Interviewer: The target is an O-methyltransferase, with this sequence: MNNDLKQLLTELEHFGQQNDLNAAHRDEKMLNITHDTGVFLAHLVHAMGATRILEIGTSNGYSTLWLAHATAQLNGHVTTIERDAAKIEQAKINFNRAHLADHIMQVEADAGQLLRDVQASAFDIIFLDSDRSAYLDWWPHLRQAIRVGGALVVDNATSHAPEMQTFMDMVSADAQFSNKLVDIGNGEFMAIRTA

The starting nanobody is: QVQLQESGGGLVQPGGSLRLSCAASGRDFSRDFMSWFRQAPGKEREFVATANWFLDLKFYADSVQGRFTVSRDNAKNTVYLQMNSLKPEDTAVYYCAINENSPYSPDADYWGQGTQVTVSS

Backbone model:
Amino acid sequence: MNNDLKQLLTELEHFGQQNDLNAAHRDEKMLNITHDTGVFLAHLVHAMGATRILEIGTSNGYSTLWLAHATAQLNGHVTTIERDAAKIEQAKINFNRAHLADHIMQVEADAGQLLRDVQASAFDIIFLDSDRSAYLDWWPHLRQAIRVGGALVVDNATSHAPEMQTFMDMVSADAQFSNKLVDIGNGEFMAIRTA
Amino acid sequence: QVQLQESGGGLVQPGGSLRLSCAASGRDFSRDFMSWFRQAPGKEREFVATANWFLDLKFYADSVQGRFTVSRDNAKNTVYLQMNSLKPEDTAVYYCAINENSPYSPDADYWGQGTQVTVSS
């Protein structure tokens, strides 16, 4: 990772922390992943040779930068879904500054609508950092979209455990997936498609 | 200069089929969503279908799901809309549109002139 990208990631970490400390309401918070989760995602991309990555929940693009930096070295791409046009424009500024825009495809869409039509086995990694109340409804589409040997990673599985429990139980009951709650950052629930 | 040209419209009986084409020129659209919208008389323009072949993603409006198929000639900047099992309510002017990242938005960056599809017995 070059020093300019390291500096941008540090700036986004600091800005996100200050914004979330000052926000009056949860919906004003950025709720970025931790630095350790960013490193974990980058290592996972490289270890898997992942070149087709779906992220649901762009926000300011912090996690997108980690994924894109890693997959760009493999000539891969990140598709990142956000419904808020203002957040899309903000993230685009960051992607251009990092010189990663050619490895990132931003899509302004409702994730539930998009997921209905995603092709089977389209992605090596799917990263969820979005509306946890929707994950249960998305699972039938998510499970088909992940290739055999591919991974689902879901942020906030420890920090928001009550919200996540029904979804994690459903994924754990799926015989085609093997899962583990990884004790990094805010808790990363990881599920690998074995069949 | 960006240009989008639709073709393939016409009169067809209910249950029939048509294939629309949209030829794009003027720049590289390989990373864009190429979309179909339609507008019936007195109604607002509505989303029909879109595809992004760079991302390998295709989306359809609920009203056409299972009946319409979007495709592309990989050697050409041409997208197709195969319309099967046509109904009178599919009667509209069909527009090709190009958008970088907002496939459902009627505020597309580029529009064609439209091609009329009429489904009538």
């Amino acid at each position: 990772m070059n020093n300019d990208l390291k500096q941008l990631l540090t700036e986004l970490e600091h800005f996100g922390q200050q914004n979330d400390l000052n926000a009056a309401h949860r919906d004003e918070k950025m709720l970025n992943i931790t630095h350790d989760t960013g490193v974990f995602l980058a290592h996972l991309v490289h270890a898997m040779g992942a070149t087709r990555i779906l992220e649901i929940g762009t926000s300011n693009g912090y996690s997108t930068l980690w994924l894109a930096h890693a997959t760009a070295q493999l000539n891969g791409h990140v598709t990142t879904i956000e419904r808020d046009a203002a957040k899309i424009e903000q993230a685009k500024i960051n992607f251009n500054r990092a010189h990663l825009a050619d490895h990132i495809m931003q899509v302004e869409a409702d994730a539930g609508q998009l997921l209905r039509d995603v092709q089977a086995s389209a992605f090596d990694i799917i990263f969820l950092d979005s509306d946890r109340s929707a994950y249960l409804d998305w699972w039938p589409h998510l499970r088909q979209a992940i290739r055999v040997g591919g991974a689902l990673v879901v942020d906030n599985a420890t920090s928001h455990a009550p919200e996540m429990q029904t979804f994690m139980d459903m994924v754990s009951a799926d015989a085609q997936f093997s899962n583990k709650l990884v004790d990094i950052g805010n808790g990363e629930f990881m599920a690998i498609r074995t069949a | 200069q960006v240009q989008l040209q639709e073709s393939g419209g016409g009169l067809v009986q209910p249950g029939g089929s048509l294939r629309l084409s949209c030829a794009a020129s003027g720049r590289d659209f390989s990373r864009d969503f190429m979309s179909w919208f339609r507008q019936a008389p007195g109604k607002e323009r509505e989303f029909v279908a879109t595809a992004n072949w760079f991302l390998d993603l295709k989306f359809y409006a609920d009203s056409v799901q299972g009946r319409f198929t979007v495709s592309r000639d990989n050697a050409k900047n041409t997208v197709y809309l195969q319309m099967n099992s046509l109904k009178p309510e599919d009667t509209a002017v069909y527009y090709c549109a190009i958008n970088e990242n907002s496939p459902y938005s009627p505020d597309a960056d580029y529009w064609g002139q439209g091609t009329q599809v009429t489904v009538s017995s």

How does it sit?

Designer: Every structure and outcome here is a model prediction, and experiments might show otherwise. Numbering is sequential along each chain, with no antibody scheme. The binder's Phe33, Phe54, Leu55 and Pro103 cover target strand residues His77, Thr79, Met105 and Val107. In CDR3, Asn101 pairs backbones with target Glu108, while binder Phe59 and Tyr104 rest against a helix.

Interviewer: What happens with Asn101 to Arg and Ser102 to Arg in the binder?

Designer: The modelled interface improves, making this mutant the running best. Arg101 keeps the backbone hydrogen bond, lies against target Ile88 and Gln106, and forms a salt bridge with Glu89. Arg102 loses serine's hydrogen bond to target Glu108 but stays in contact. Long, positive side chains probably suit this acidic patch.

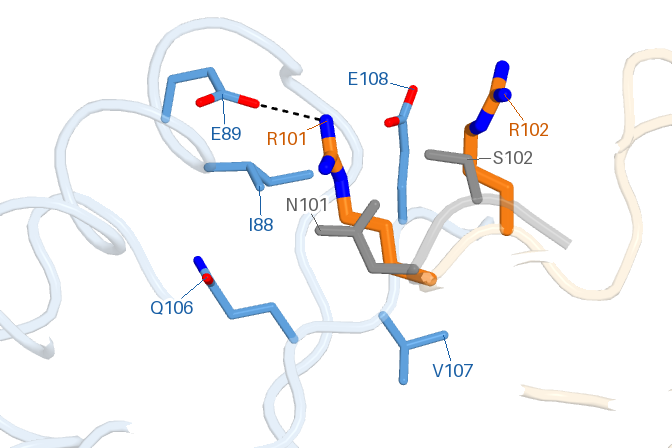
Asn101 to Arg and Ser102 to Arg, with old side chains gray, new ones orange, and target residues, including Ile88, Glu89 and Glu108, blue. Dashes in these pictures mark polar contacts in a single prediction; the discussion ignores those that don't recur across predictions.

Interviewer: And Arg102 to Leu with Tyr104 to Ile?

Designer: That is computed to be very unfavorable. Arg102 touches target Glu108, and Tyr104 hydrogen-bonds to target Asp117. Neither aliphatic replacement offers a polar group, but the mutant has no reliable pose, so the cause is uncertain.

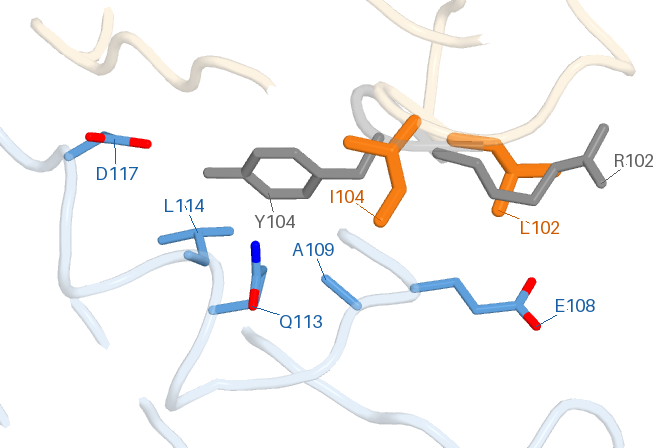
Arg102 to Leu and Tyr104 to Ile, near target Glu108, Gln113 and Asp117.

Interviewer: What about Phe54 to Leu and Pro103 to His?

Designer: The modelled interaction gets much weaker. Phe54 in CDR2 meets target His77, and Pro103 meets target Val107. Losing an aromatic ring or proline's stiffness may matter, though the mutant cannot be placed with confidence.

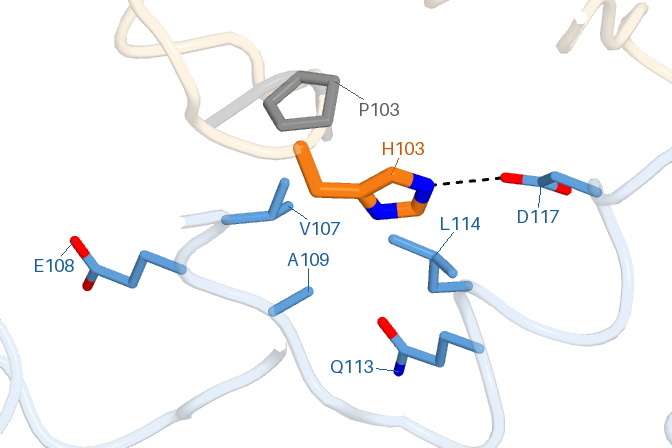
Pro103 to His, near target Val107 and Glu108.

Interviewer: Phe33 to Ser with Tyr104 to Trp?

Designer: The modelled interface deteriorates sharply. Serine removes the CDR1 ring covering target Met105 and Val107, while tryptophan adds bulk and lacks tyrosine's hydroxyl. No dependable pose emerges to show what either does.

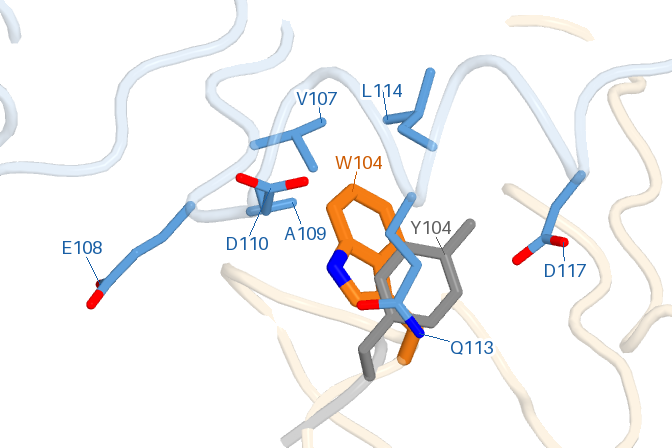
Tyr104 to Trp, laid onto the earlier pose near target Gln113, Leu114 and Asp117.

Interviewer: How do Leu55 to Phe and Glu100 to Phe fare?

Designer: The modelled interaction gets much stronger, and both mutations carry forward. Phe55 keeps leucine's contacts with target His77 and Met105 and adds Ile104, suggesting that a broader ring covers the strands better. Binder position 100 only grazes target Met105 either way. Removing its negative charge near an acidic patch might also help.

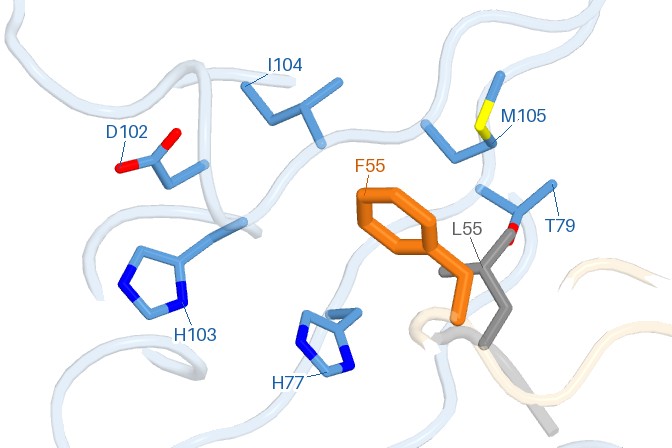
Leu55 to Phe, near target His77, Ile104 and Met105.

Interviewer: And Asp56 to Leu with Leu57 to Phe?

Designer: This pair is computed to be highly unfavorable. Leu56 reaches target Gln119 and Ala122, where aspartate has no steady partner. But Phe57 trades leucine's place against target Thr79, Met105 and Phe123 for Leu114, and binder Tyr104 loses its hydrogen bond. The ring may not fit where leucine does.

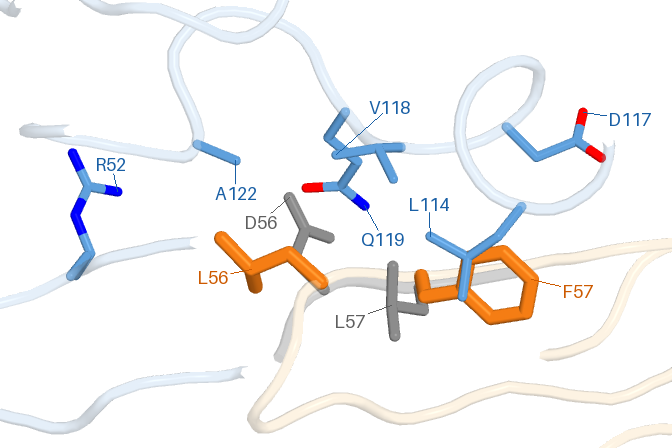
Asp56 to Leu and Leu57 to Phe near target Leu114, Gln119 and Ala122, with the old binder laid onto the new pose.

Interviewer: What comes of Phe59 to Thr and Phe100 to Asn?

Designer: The modelled interface deteriorates greatly. Phe59 lies across target Leu114, Asp117 and Val118, whereas neither new residue holds a contact. The pose shifts, and binder Phe55 and Leu57 lose some packing, so Phe59 plausibly steadies CDR2.

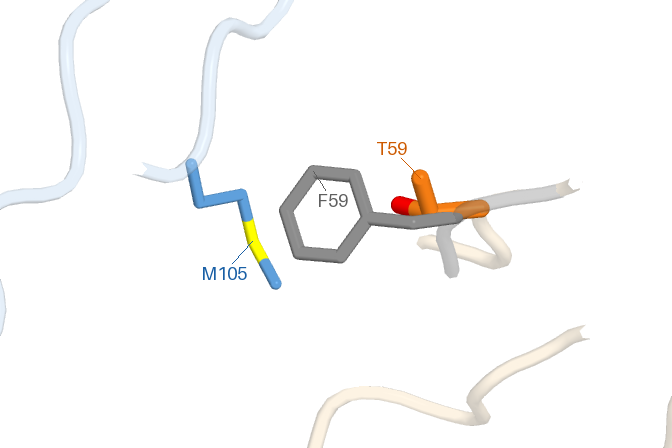
Phe59 to Thr with target Met105, the old binder laid onto the new pose.

Interviewer: Phe33 to His and Tyr104 to Arg?

Designer: The modelled interaction becomes far weaker. The binder sits differently: His33 merely brushes target His77, and Arg104 leaves the helix to hydrogen-bond with the target backbone at Ala101 and Ile104. Those bonds apparently cannot replace the lost packing.

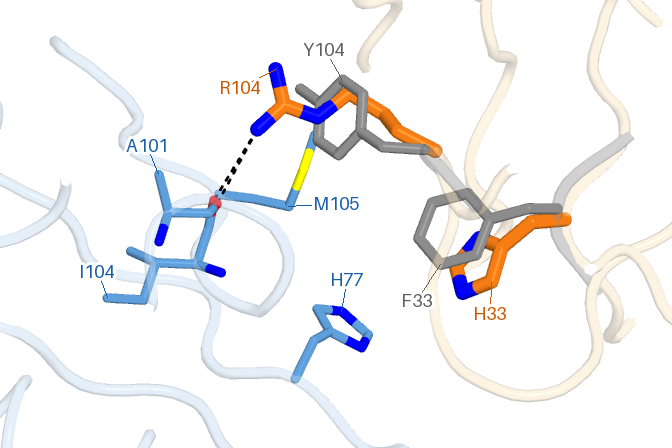
Phe33 to His and Tyr104 to Arg near target His77, Ala101 and Ile104, with the old binder laid onto the new pose.

Interviewer: What about Phe33 to Trp with Asn52 to Asp?

Designer: That mutant is computed to be unfavorable. In an altered pose, Trp33 keeps target Met105 but exchanges Val107 for His77. Asp52 loses asparagine's faint touch on target Met105. Either the bulk or the charge could be responsible.

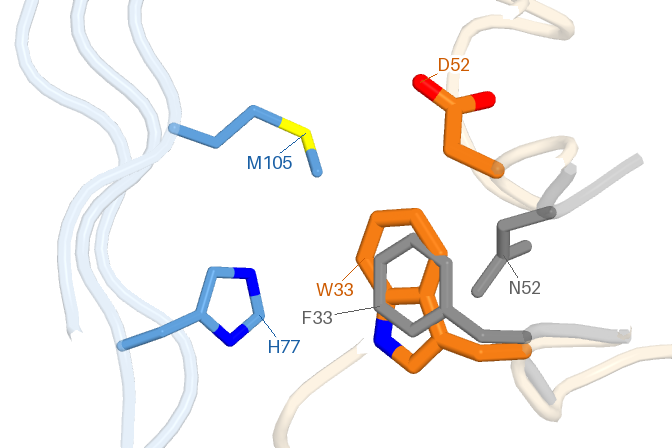
Phe33 to Trp and Asn52 to Asp near target His77 and Met105, with the old binder laid onto the new pose.

Interviewer: And Phe33 to Ile with Arg101 to Pro?

Designer: The modelled interface deteriorates severely, with no trustworthy pose. In the running best, Arg101 forms salt bridges with target Glu89 and Glu108 and pairs with the latter's backbone. Proline has neither the charge nor a backbone NH, and losing the Phe33 ring may add to the cost.

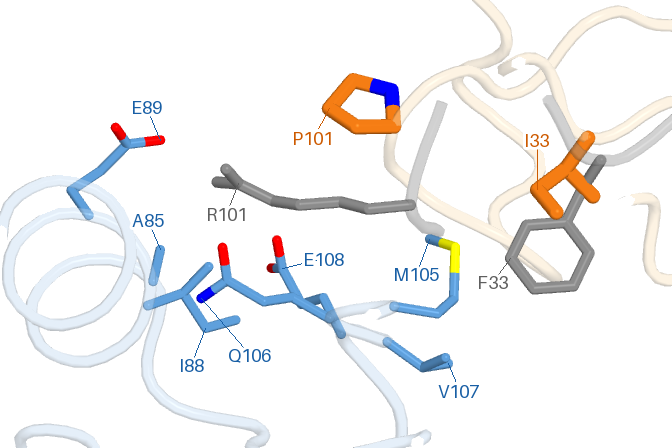
Phe33 to Ile and Arg101 to Pro, laid onto the earlier pose near target Glu89, Met105 and Glu108.

Interviewer: How about Tyr104 to Asn and Asp107 to Asn?

Designer: This is computed to be favorable and becomes the running best. Asn104 gives up tyrosine's packing but still hydrogen-bonds to target Asp117. Binder position 107 has no steady contact before or after, though shedding its negative charge may help. Elsewhere, binder Arg31 gains a salt bridge with target Asp102, binder Phe54 moves from target His77 to Asp102, and framework Phe47 meets target Asp117, while binder Phe33 loses target Val107.

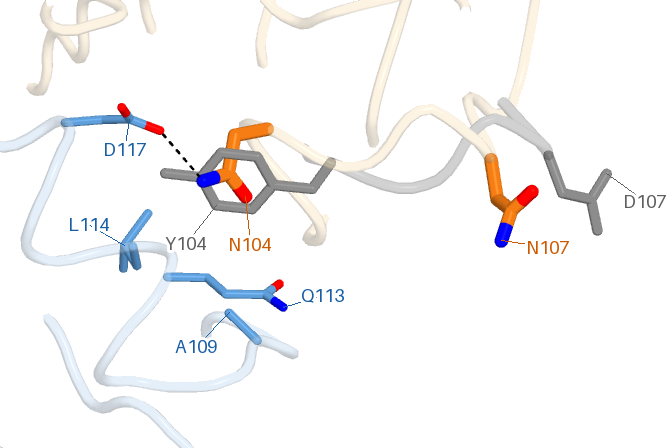
Tyr104 to Asn and Asp107 to Asn, with target Gln113, Leu114 and Asp117.

Interviewer: What do Arg101 to Asn and Asn104 to Tyr do?

Designer: The modelled interaction gets weaker. Tyr104 regains its helix packing, but Asn101 keeps only the backbone bond, losing both salt bridges and the contact with target Ile88. The restored ring does not seem to compensate.

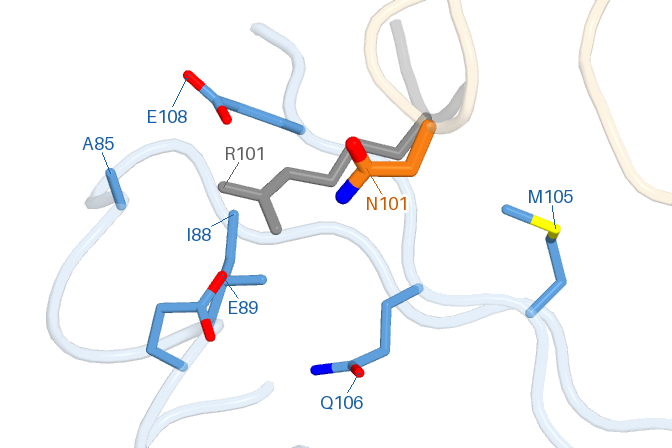
Arg101 to Asn, near target Ile88, Glu89 and Glu108.

Interviewer: Arg31 to Glu with Phe100 to Tyr?

Designer: Together they are computed to be strongly unfavorable. Glu31 loses the salt bridge to target Asp102, while Tyr100 only skims target Lys92 and Met105. Reversing the charge beside an aspartate is the likelier cause.

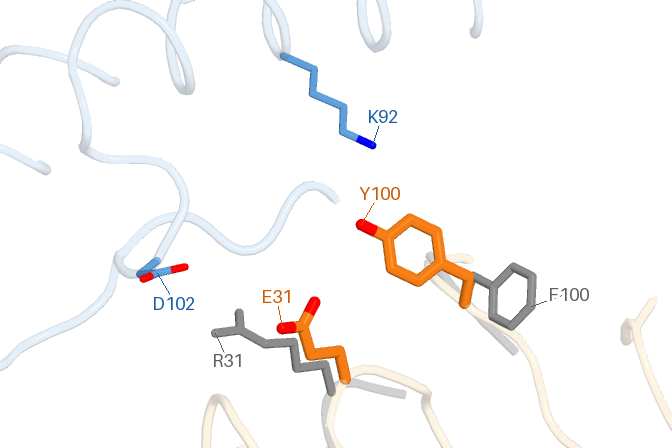
Arg31 to Glu and Phe100 to Tyr, with target Lys92 and Asp102.

Interviewer: And Arg101 to Asn with Arg102 to Ser?

Designer: The modelled interface deteriorates substantially. Both replacements hydrogen-bond to the backbone of target Glu108, but the salt bridges disappear, including the one Arg102 makes to that residue in the running best. This again suggests that charge matters here.

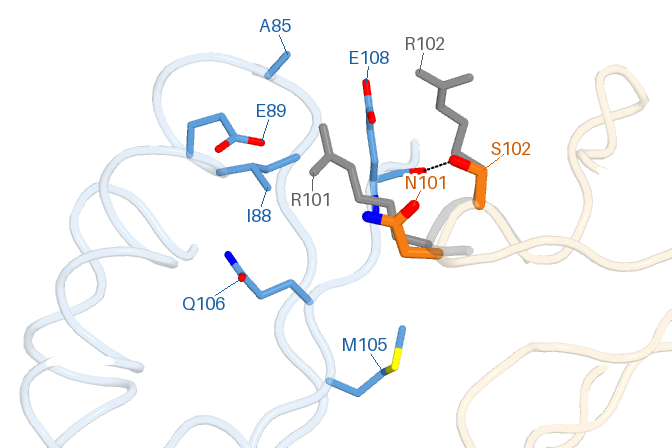
Arg101 to Asn and Arg102 to Ser, near target Glu89 and Glu108.

Interviewer: What about Leu57 to Thr and Phe59 to Ile?

Designer: The modelled interaction gets much weaker. The pose changes, leaving Thr57 just grazing target Leu114 and Ile59 without a steady partner. These smaller, beta-branched side chains probably cannot cover the hydrophobic surface around target Met105, Val118 and Phe123.

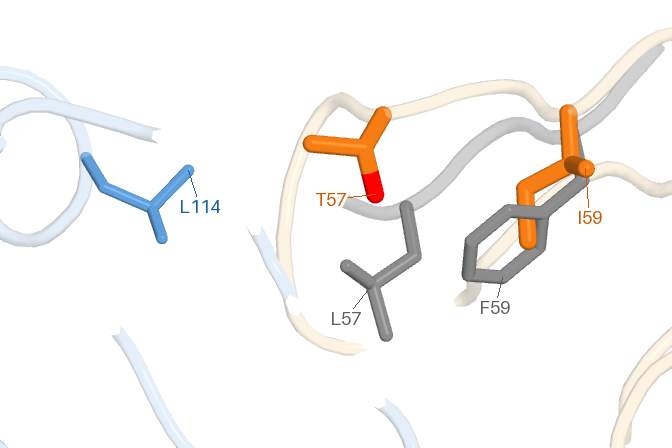
Leu57 to Thr and Phe59 to Ile with target Leu114, the old binder laid onto the new pose.

Interviewer: Which design is best overall?

Designer: The one combining Leu55 to Phe, Glu100 to Phe, Asn101 to Arg, Ser102 to Arg, Tyr104 to Asn and Asp107 to Asn. Its modelled interface improves greatly on the start and is predicted with confidence. Its sequence is: QVQLQESGGGLVQPGGSLRLSCAASGRDFSRDFMSWFRQAPGKEREFVATANWFFDLKFYADSVQGRFTVSRDNAKNTVYLQMNSLKPEDTAVYYCAINFRRPNSPNADYWGQGTQVTVSS

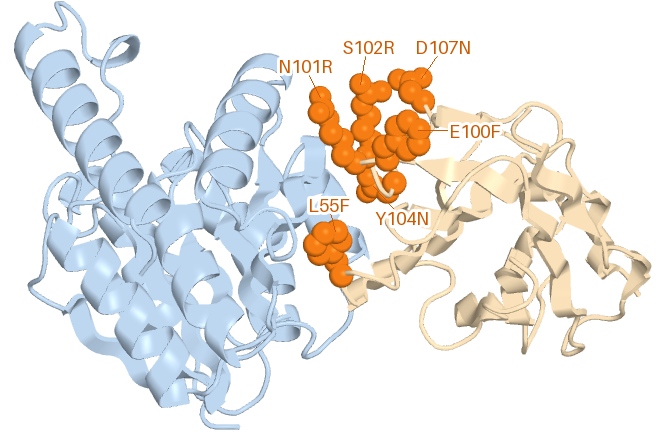
The whole final complex, with the target pale blue, the binder pale orange and the mutated side chains as orange spheres.

Interviewer: What does this target want from a binder?

Designer: The predictions favor a hydrophobic center flanked by positive charge. Binder Phe33, Phe55 and Leu57 gather around target Met105, Pro103 covers target Val107, and Phe59 covers target Leu114 and Val118. Arginine suits binder position 31, facing target Asp102, and positions 101 and 102, facing the target's Glu89 and Glu108 patch. At binder position 104, a small hydrogen-bonding partner for target Asp117 appears sufficient, and neutral residues seem preferable to acids at 100 and 107.

The predictions disfavor mutants that remove those arginines, replace Phe33, resize Leu57, shrink Phe59, or change Phe54 and Pro103 together. Because the mutations come in pairs, each single-position preference remains an inference.